Student: What is the target, and where does the binder sit?

Tutor: It is a peptide ABC transporter substrate-binding protein from Cyanophyceae, possibly just one domain. The modelled site combines a strand surface with a neighbouring loop and a short helical stretch.

Student: The target sequence is MTTSFLANAFQTPTPSVSSSTPAEITSSREPVRVVIFGSKTGVNSTILTLYKLGFAQVNEWSPLLPSSNPGEFMSILVRYILRT

The starting binder, a nanobody, is QVQLVESGGGLVQAGGSLRLSCVVSGSTVDDHLMGWYRQAPGKQRELVAAILDPSLITYVDSVKGRFTISKDNAKKTVYLQMNSLKPEDTADYFCNLLELGGFRIDVWGQGTQVTVSS

The two are predicted to dock like this:
Amino acid sequence: MTTSFLANAFQTPTPSVSSSTPAEITSSREPVRVVIFGSKTGVNSTILTLYKLGFAQVNEWSPLLPSSNPGEFMSILVRYILRT
Amino acid sequence: QVQLVESGGGLVQAGGSLRLSCVVSGSTVDDHLMGWYRQAPGKQRELVAAILDPSLITYVDSVKGRFTISKDNAKKTVYLQMNSLKPEDTADYFCNLLELGGFRIDVWGQGTQVTVSS
């Protein structure tokens, strides 16, 4: 599964959309930020686990970035979800 | 298409300040990881600072307390305030836009030169 960000927790590729709907989907969606903090190995291991669970592809995450704590790193993913 | 244009570089004496600006066209900056990177001659490009929003900011250790990154979503502009500049900060500074999540878009500006004289 190459890109399953719609198949993860919400489990729908939202197949009802059309070319006129991309703008409607954008206006009806909100961003959610997912951040992993930890050691380099802890962050990478978590990303791999989430990939195996079908949440996100490995390359959807930001590169490892230093966090505010010395020796701690973070990686960031943005997901768009449907508004209620 | 997305374009990034840096400005604000120049020559400054050690201890001085500069403010870099990165204006984005063809996209918003709201939900993108915006960053400043730098490259000195003969060295690899390195992260300086990155921002997704005010609660998610990172700096390389060598610039903490001296540099401040900020983002103005309405002006589609990202800033790097550089204070207490050192000769070691001499480099080409590049703005980066990274779209996270779906189609990972990674866009770079042309760079702006910062030279810090002793």
């Amino acid at each position: 599964m190459t890109t399953s960000f719609l198949a993860n927790a919400f489990q729908t590729p939202t197949p009802s959309v059309s070319s006129s709907t991309p703008a409607e989907i954008t206006s009806s969606r909100e961003p959610v930020r997912v951040v992993i903090f930890g050691s380099k190995t802890g962050v990478n291991s978590t990303i791999l686990t989430l990939y195996k669970l079908g949440f996100a592809q490995v390359n959807e995450w930001s590169p490892l970035l230093p966090s505010s704590n010395p020796g701690e790193f973070m990686s960031i993913l943005v997901r768009y979800i449907l508004r209620t | 298409q997305v374009q990034l244009v840096e400005s604000g570089g120049g020559l400054v004496q050690a201890g001085g300040s500069l403010r870099l600006s990165c204006v984005v066209s063809g996209s918003t900056v709201d939900d993108h990881l915006m960053g400043w990177y730098r490259q000195a001659p003969g060295k690899q490009r390195e992260l300086v600072a990155a921002i997704l929003d005010p609660s998610l900011i990172t700096y390389v250790d060598s610039v903490k307390g001296r540099f401040t990154i900020s983002k103005d979503n309405a002006k589609k502009t990202v800033y790097l305030q550089m204070n207490s500049l050192k000769p070691e900060d001499t480099a080409d500074y590049f703005c980066n836009l990274l779209e996270l999540g779906g189609f990972r878009i990674d866009v770079w500006g042309q760079g702006t030169q910062v030279t810090v004289s002793s």

How should I read the results?

Tutor: Everything said here about structures and binding comes from computation, not measurement. Numbering runs sequentially along each chain, without an antibody scheme. Each step makes one substitution in the current lead, the best design so far.

Student: What does L98A do in CDR3?

Tutor: Predicted affinity is about the same, so Leu98 stays. It only grazes the target's Ser62 and Pro63, and alanine makes no lasting contact. The binder's Gly101 and Gly102 gain backbone hydrogen bonds to target Glu60, without a net benefit.

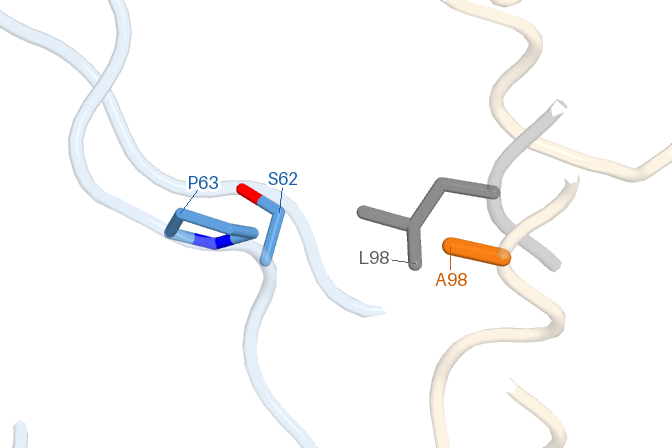
L98A beside target Ser62 and Pro63, with the old side chain gray, the new one orange and target residues blue. Only one of the repeated predictions is pictured each time, with dashes for its possible hydrogen bonds; only those that persist from model to model count as bonds in the text.

Student: And Y59L, in CDR2?

Tutor: Predicted affinity hardly moves, and the current lead stands. Either side chain merely brushes target Pro66, which suggests a peripheral position. Binder Leu33 picks up target Leu65, while framework Leu47 leaves target Pro66.

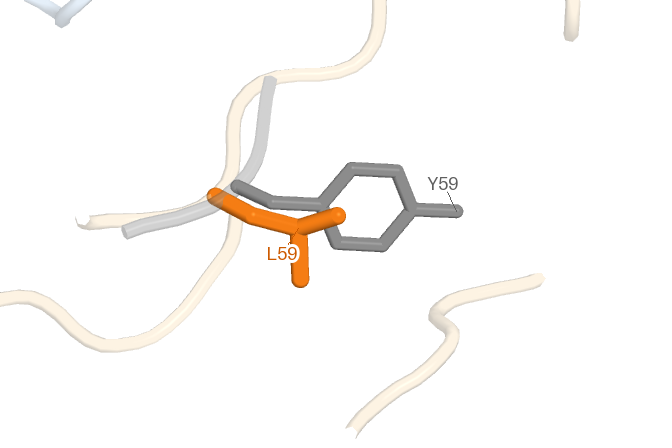
Y59L, with no target residue close enough to draw.

Student: How does D31E fare in CDR1?

Tutor: It brings a predicted gain and becomes the current lead. Asp31 rests against target Pro31 and Tyr80 and hydrogen-bonds to the tyrosine, whereas the longer Glu31 only skims Tyr80. Elsewhere, binder Phe103 settles against target Gln57, Asn59 and Glu60, although binder Leu56 leaves target Val35 and binder Arg104 loses a hydrogen bond to the Asn59 backbone. The benefit may therefore come from rearrangement away from the substitution.

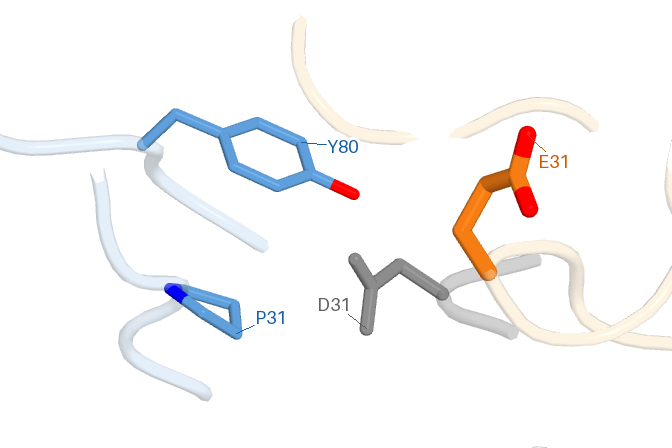
D31E with target Pro31 and Tyr80.

Student: What happens with F103A, in CDR3?

Tutor: Predicted affinity is lower, so Phe103 is kept. Its ring covers target Gln57, Asn59 and Glu60, since even polar residues offer surface for packing. Alanine seems too short to do that, and a bond between the backbones of binder Arg104 and target Asn59 also disappears.

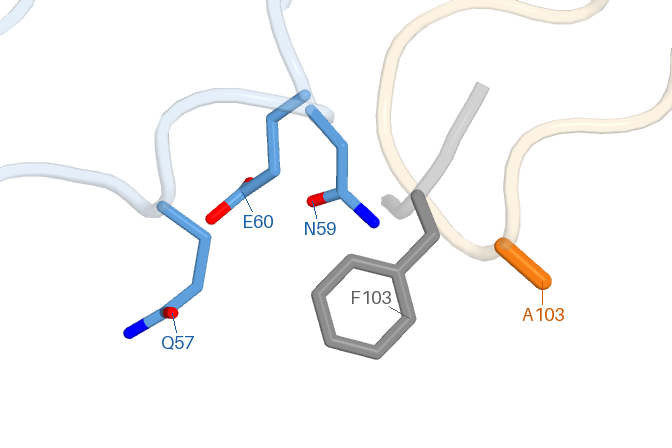
F103A with target Gln57, Asn59 and Glu60.

Student: And F103L?

Tutor: Predicted affinity is essentially unchanged, and phenylalanine stays. Leucine retains the packing against target Gln57 and Asn59, though not Glu60. A sizeable hydrophobic side chain apparently suffices here, aromatic or not.

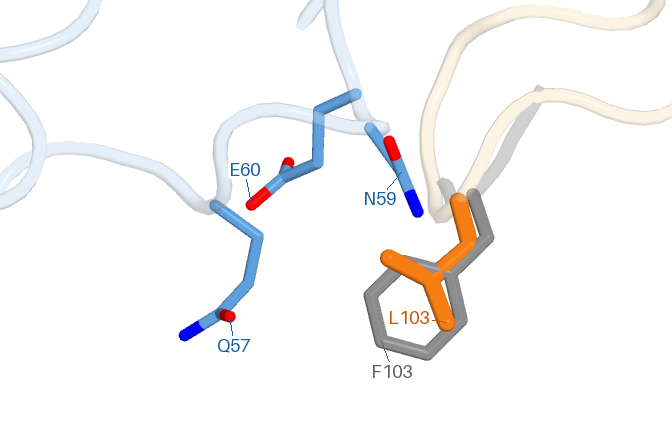
F103L with target Gln57, Asn59 and Glu60.

Student: What about T58M, in CDR2?

Tutor: That is a predicted loss, and it is dropped. Both residues lie against target Leu65 and Met74, but threonine also hydrogen-bonds to the backbone of target Pro66. Methionine has no hydroxyl to offer, which probably explains the cost.

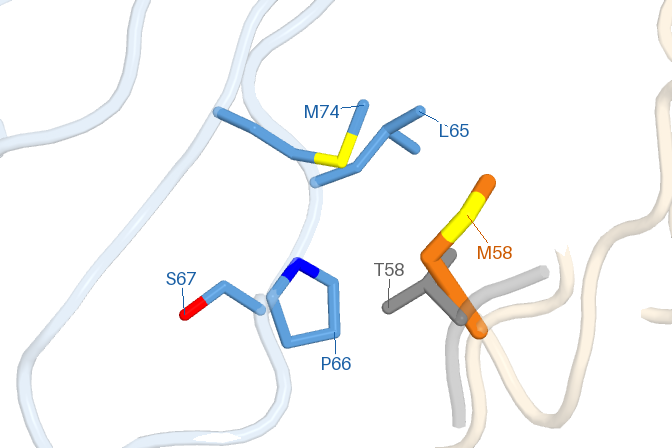
T58M with target Leu65, Pro66, Ser67 and Met74.

Student: How does L52Q turn out, in the same loop?

Tutor: Predicted affinity is far lower, so Leu52 remains. Leucine leans on target Arg33, whose long side chain has a hydrocarbon stem. Polar glutamine may suit that surface poorly, but the variant cannot be placed reliably, so its contacts are unknown.

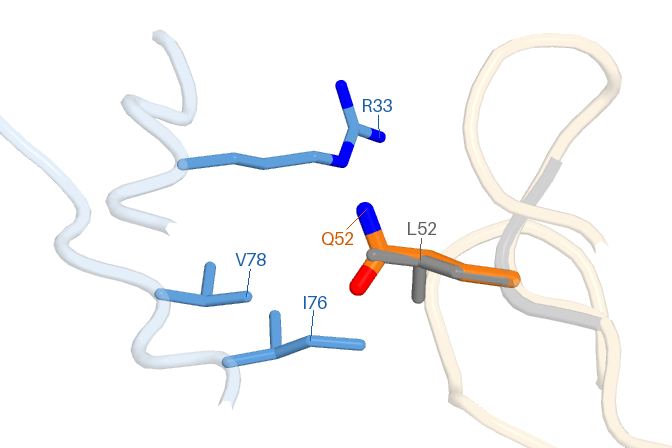
L52Q laid onto the earlier design's pose, with target Arg33, Ile76 and Val78.

Student: What does L56Y do, also in CDR2?

Tutor: It causes a large predicted loss and is discarded. In the current lead, Leu56 nestles against target Met74 and Ile76. Tyrosine meets target Val35 instead, and binder Thr58 loses contact with target Leu65. The bigger, rigid ring seems to fit this hydrophobic strand surface badly.

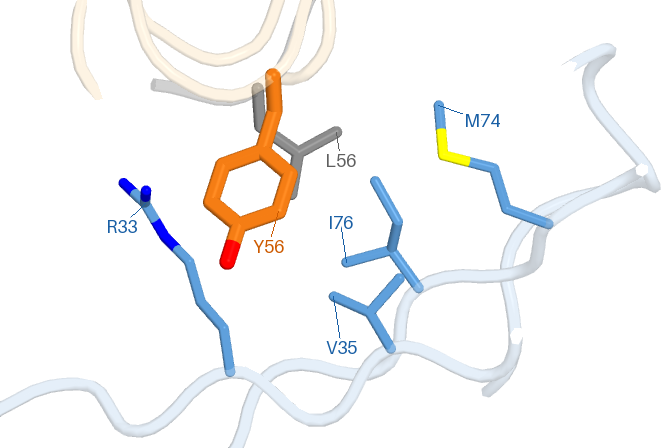
L56Y with target Arg33, Val35, Met74 and Ile76.

Student: And nearby D53Y?

Tutor: Predicted affinity falls steeply, and Asp53 is retained. Its negative carboxylate forms a salt bridge with target Arg33, which neutral tyrosine cannot replace. The variant has no trustworthy pose, so lost charge and added bulk are both possible causes.

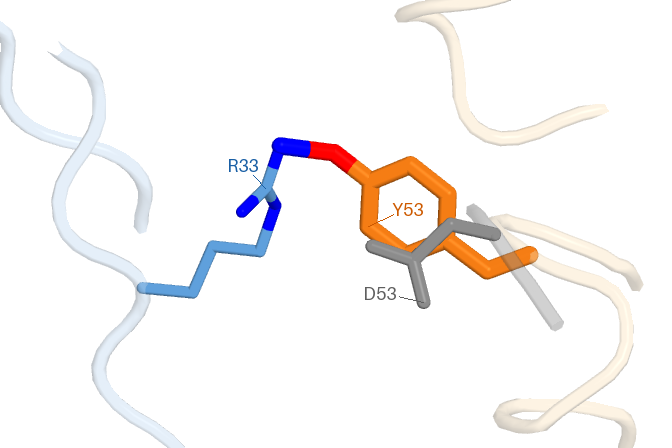
D53Y with target Arg33.

Student: Back at position 56, what comes of L56A?

Tutor: A large predicted loss, leaving the current lead as it is. No dependable binding arrangement emerges, and a methyl group presumably cannot reproduce leucine's packing against target Met74 and Ile76. Taken with tyrosine, this suggests that the position needs a particular size and shape.

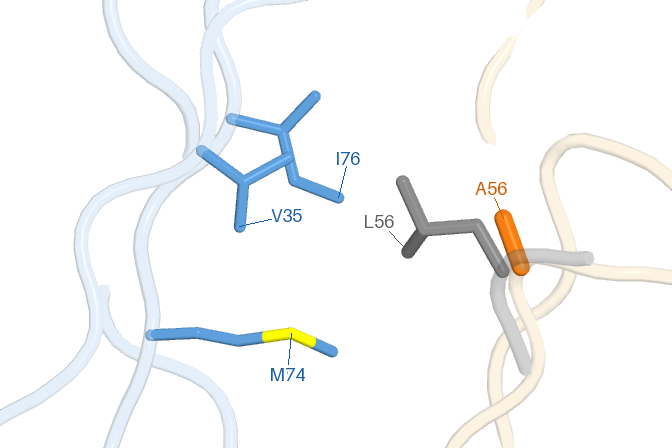
L56A laid onto the earlier design's pose, with target Val35, Met74 and Ile76.

Student: How about E31A, in CDR1?

Tutor: Predicted affinity is lower, so Glu31 stays. Alanine actually sits more snugly against target Tyr80, and binder Asp53, Ser55 and Leu56 add contacts with target Arg33. However, binder Phe103 comes away from target Gln57, Asn59 and Glu60. That packing is absent with both aspartate and alanine, so glutamate may help by favoring it indirectly.

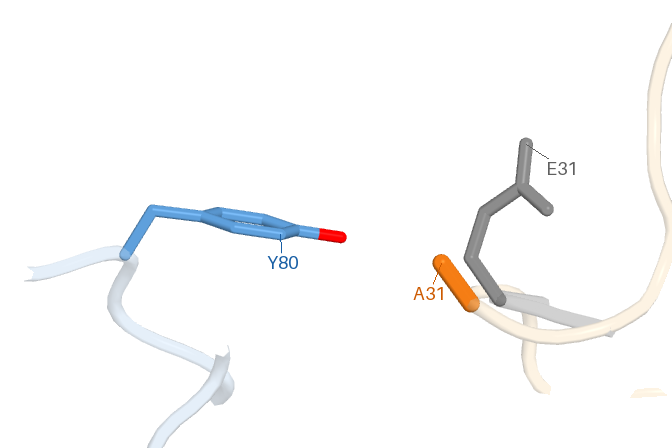
E31A with target Tyr80.

Student: What is the result of F103S, in CDR3?

Tutor: It gives a predicted loss and is not kept. Serine holds none of the ring's contacts with target Gln57, Asn59 and Glu60, and the binder shifts. Its Leu56 gains target Val35, but its Leu98 leaves target Ser62 and its Arg104 loses the backbone bond to target Asn59. Like alanine, serine appears too small.

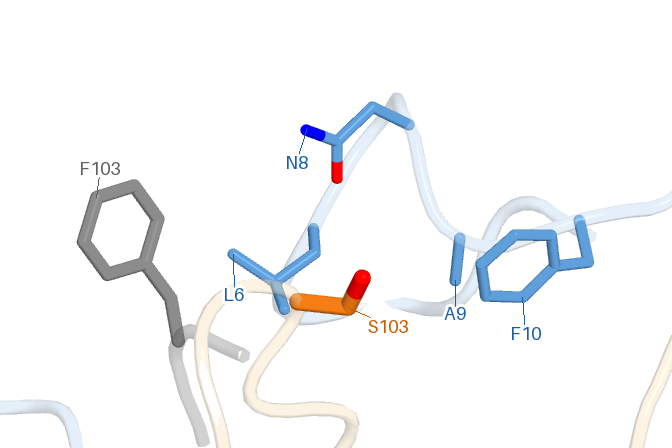
F103S with the old binder laid onto the new pose, showing target Leu6, Asn8, Ala9 and Phe10.

Student: And T58S, in CDR2?

Tutor: Predicted affinity is higher, and Ser58 joins Glu31 in the current lead. Serine gives up target Met74 but keeps the packing on Leu65 and the hydrogen bond to the Pro66 backbone. The pose shifts, bringing binder Leu33, Leu56 and Leu98 against target Leu65, Val35 and Pro63, respectively. Meanwhile Leu98 leaves target Ser62, and binder Phe103 leaves target Gln57 and Asn59. Removing a methyl while keeping the hydroxyl may let the binder seat itself better.

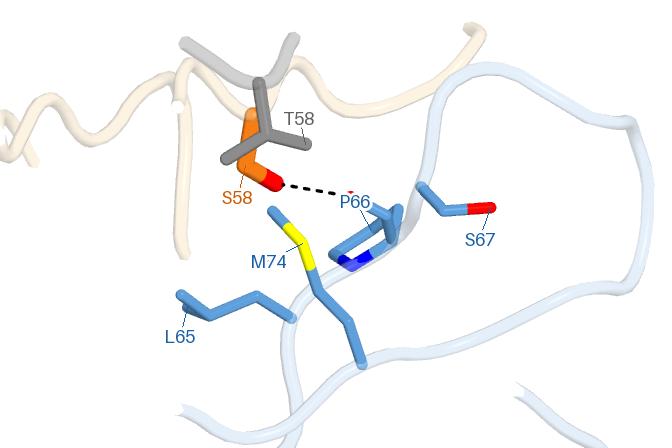
T58S with target Leu65, Pro66, Ser67 and Met74.

Student: What does G101Y do in CDR3?

Tutor: Predicted affinity stays about level, so Gly101 remains. Glycine lightly touches target Glu60 and Val78, while tyrosine lies against target Tyr80 in a shifted pose. The ring is accommodated, but its new contact brings no evident advantage.

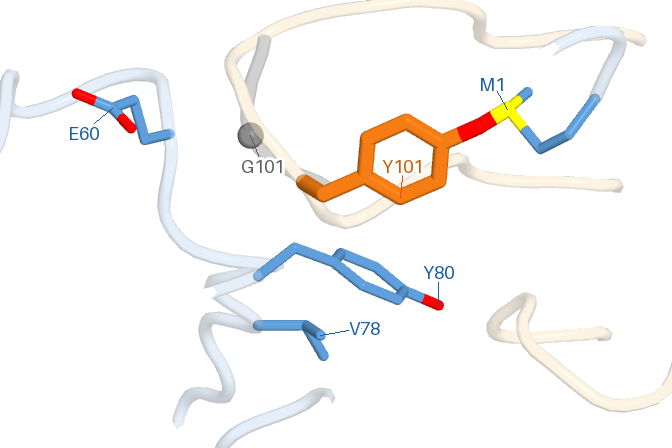
G101Y with target Met1, Glu60, Val78 and Tyr80.

Student: How does E99R fare, in the same loop?

Tutor: There is a predicted gain, and Arg99 enters the current lead. Neither residue touches the target consistently, so direct contacts do not explain it. The backbone of binder Gly102 gains a hydrogen bond to target Glu60. Reversing the charge might alter the loop's shape or ease repulsion from that glutamate.

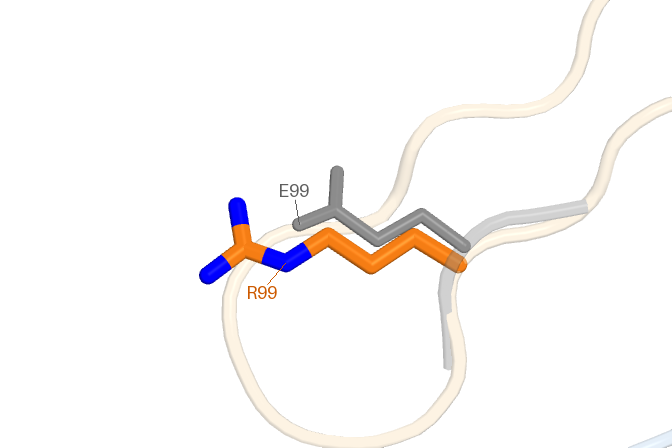
E99R, with no target residue close enough to draw.

Student: And R104D, also in CDR3?

Tutor: Predicted affinity is lower, so Arg104 is kept. Arginine hydrogen-bonds to the backbone of target Asn59, while aspartate finds no stable partner, perhaps because it is short and negative. Binder Leu33 gains target Ile76, but binder Leu47, Leu98 and Leu100 lose target Leu65, Pro63 and Ile76, respectively.

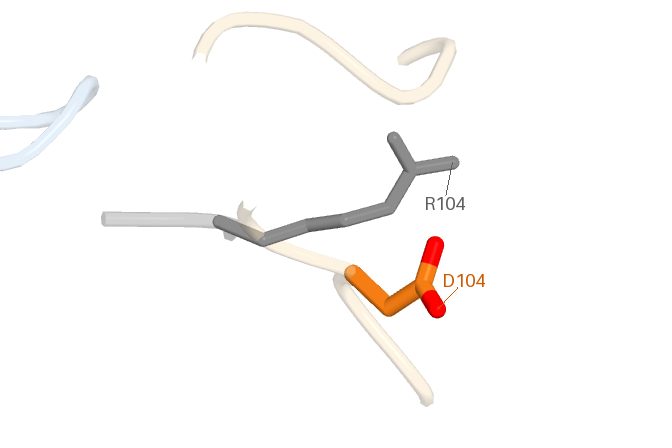
R104D with the old binder laid onto the new pose and no target residue close enough to draw.

Student: Which design is best overall?

Tutor: The one carrying D31E, T58S and E99R. Its predicted affinity is far higher than the starting nanobody's, and its interface is modelled with confidence.

Its sequence is QVQLVESGGGLVQAGGSLRLSCVVSGSTVDEHLMGWYRQAPGKQRELVAAILDPSLISYVDSVKGRFTISKDNAKKTVYLQMNSLKPEDTADYFCNLLRLGGFRIDVWGQGTQVTVSS

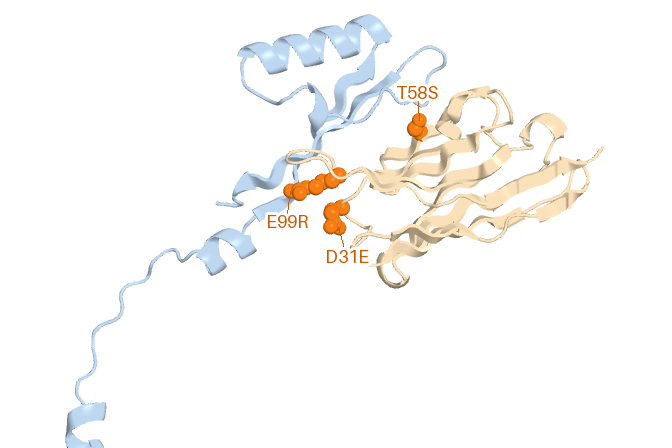
The whole final complex, with the target pale blue, the binder pale orange and side chains that differ from the start as orange spheres.

Student: So what does this target want from a binder?

Tutor: The predictions favor a closely fitted CDR2. Target Arg33 is met by hydrophobic Leu52, acidic Asp53 and a hydrogen bond from Ser55. Binder position 56 suits a medium aliphatic side chain, with leucine ending up against target Val35 and Ile76. Position 58 suits a small hydroxyl-bearing residue that bonds to the backbone of target Pro66. Binder Leu33 and Leu47 also cover target Leu65, though neither is varied.

In CDR3, Leu100, also untested, spans target Ser62, Ile76 and Val78. The binder's Gly101 and Gly102 backbones bond to target Glu60, and its Arg104 reaches the backbone of target Asn59. Glutamate at binder position 31 and arginine at 99 are favored, apparently indirectly, while positions 59, 98 and 101 tolerate the substitutions tried.

The predictions argue most strongly against glutamine at binder position 52, tyrosine at 53, and either alanine or tyrosine at 56. They also disfavor methionine at 58, alanine at 31 and aspartate at 104. Small residues at 103 are best avoided too, although that evidence comes from an earlier pose, in which Phe103 packs against the target's helical stretch.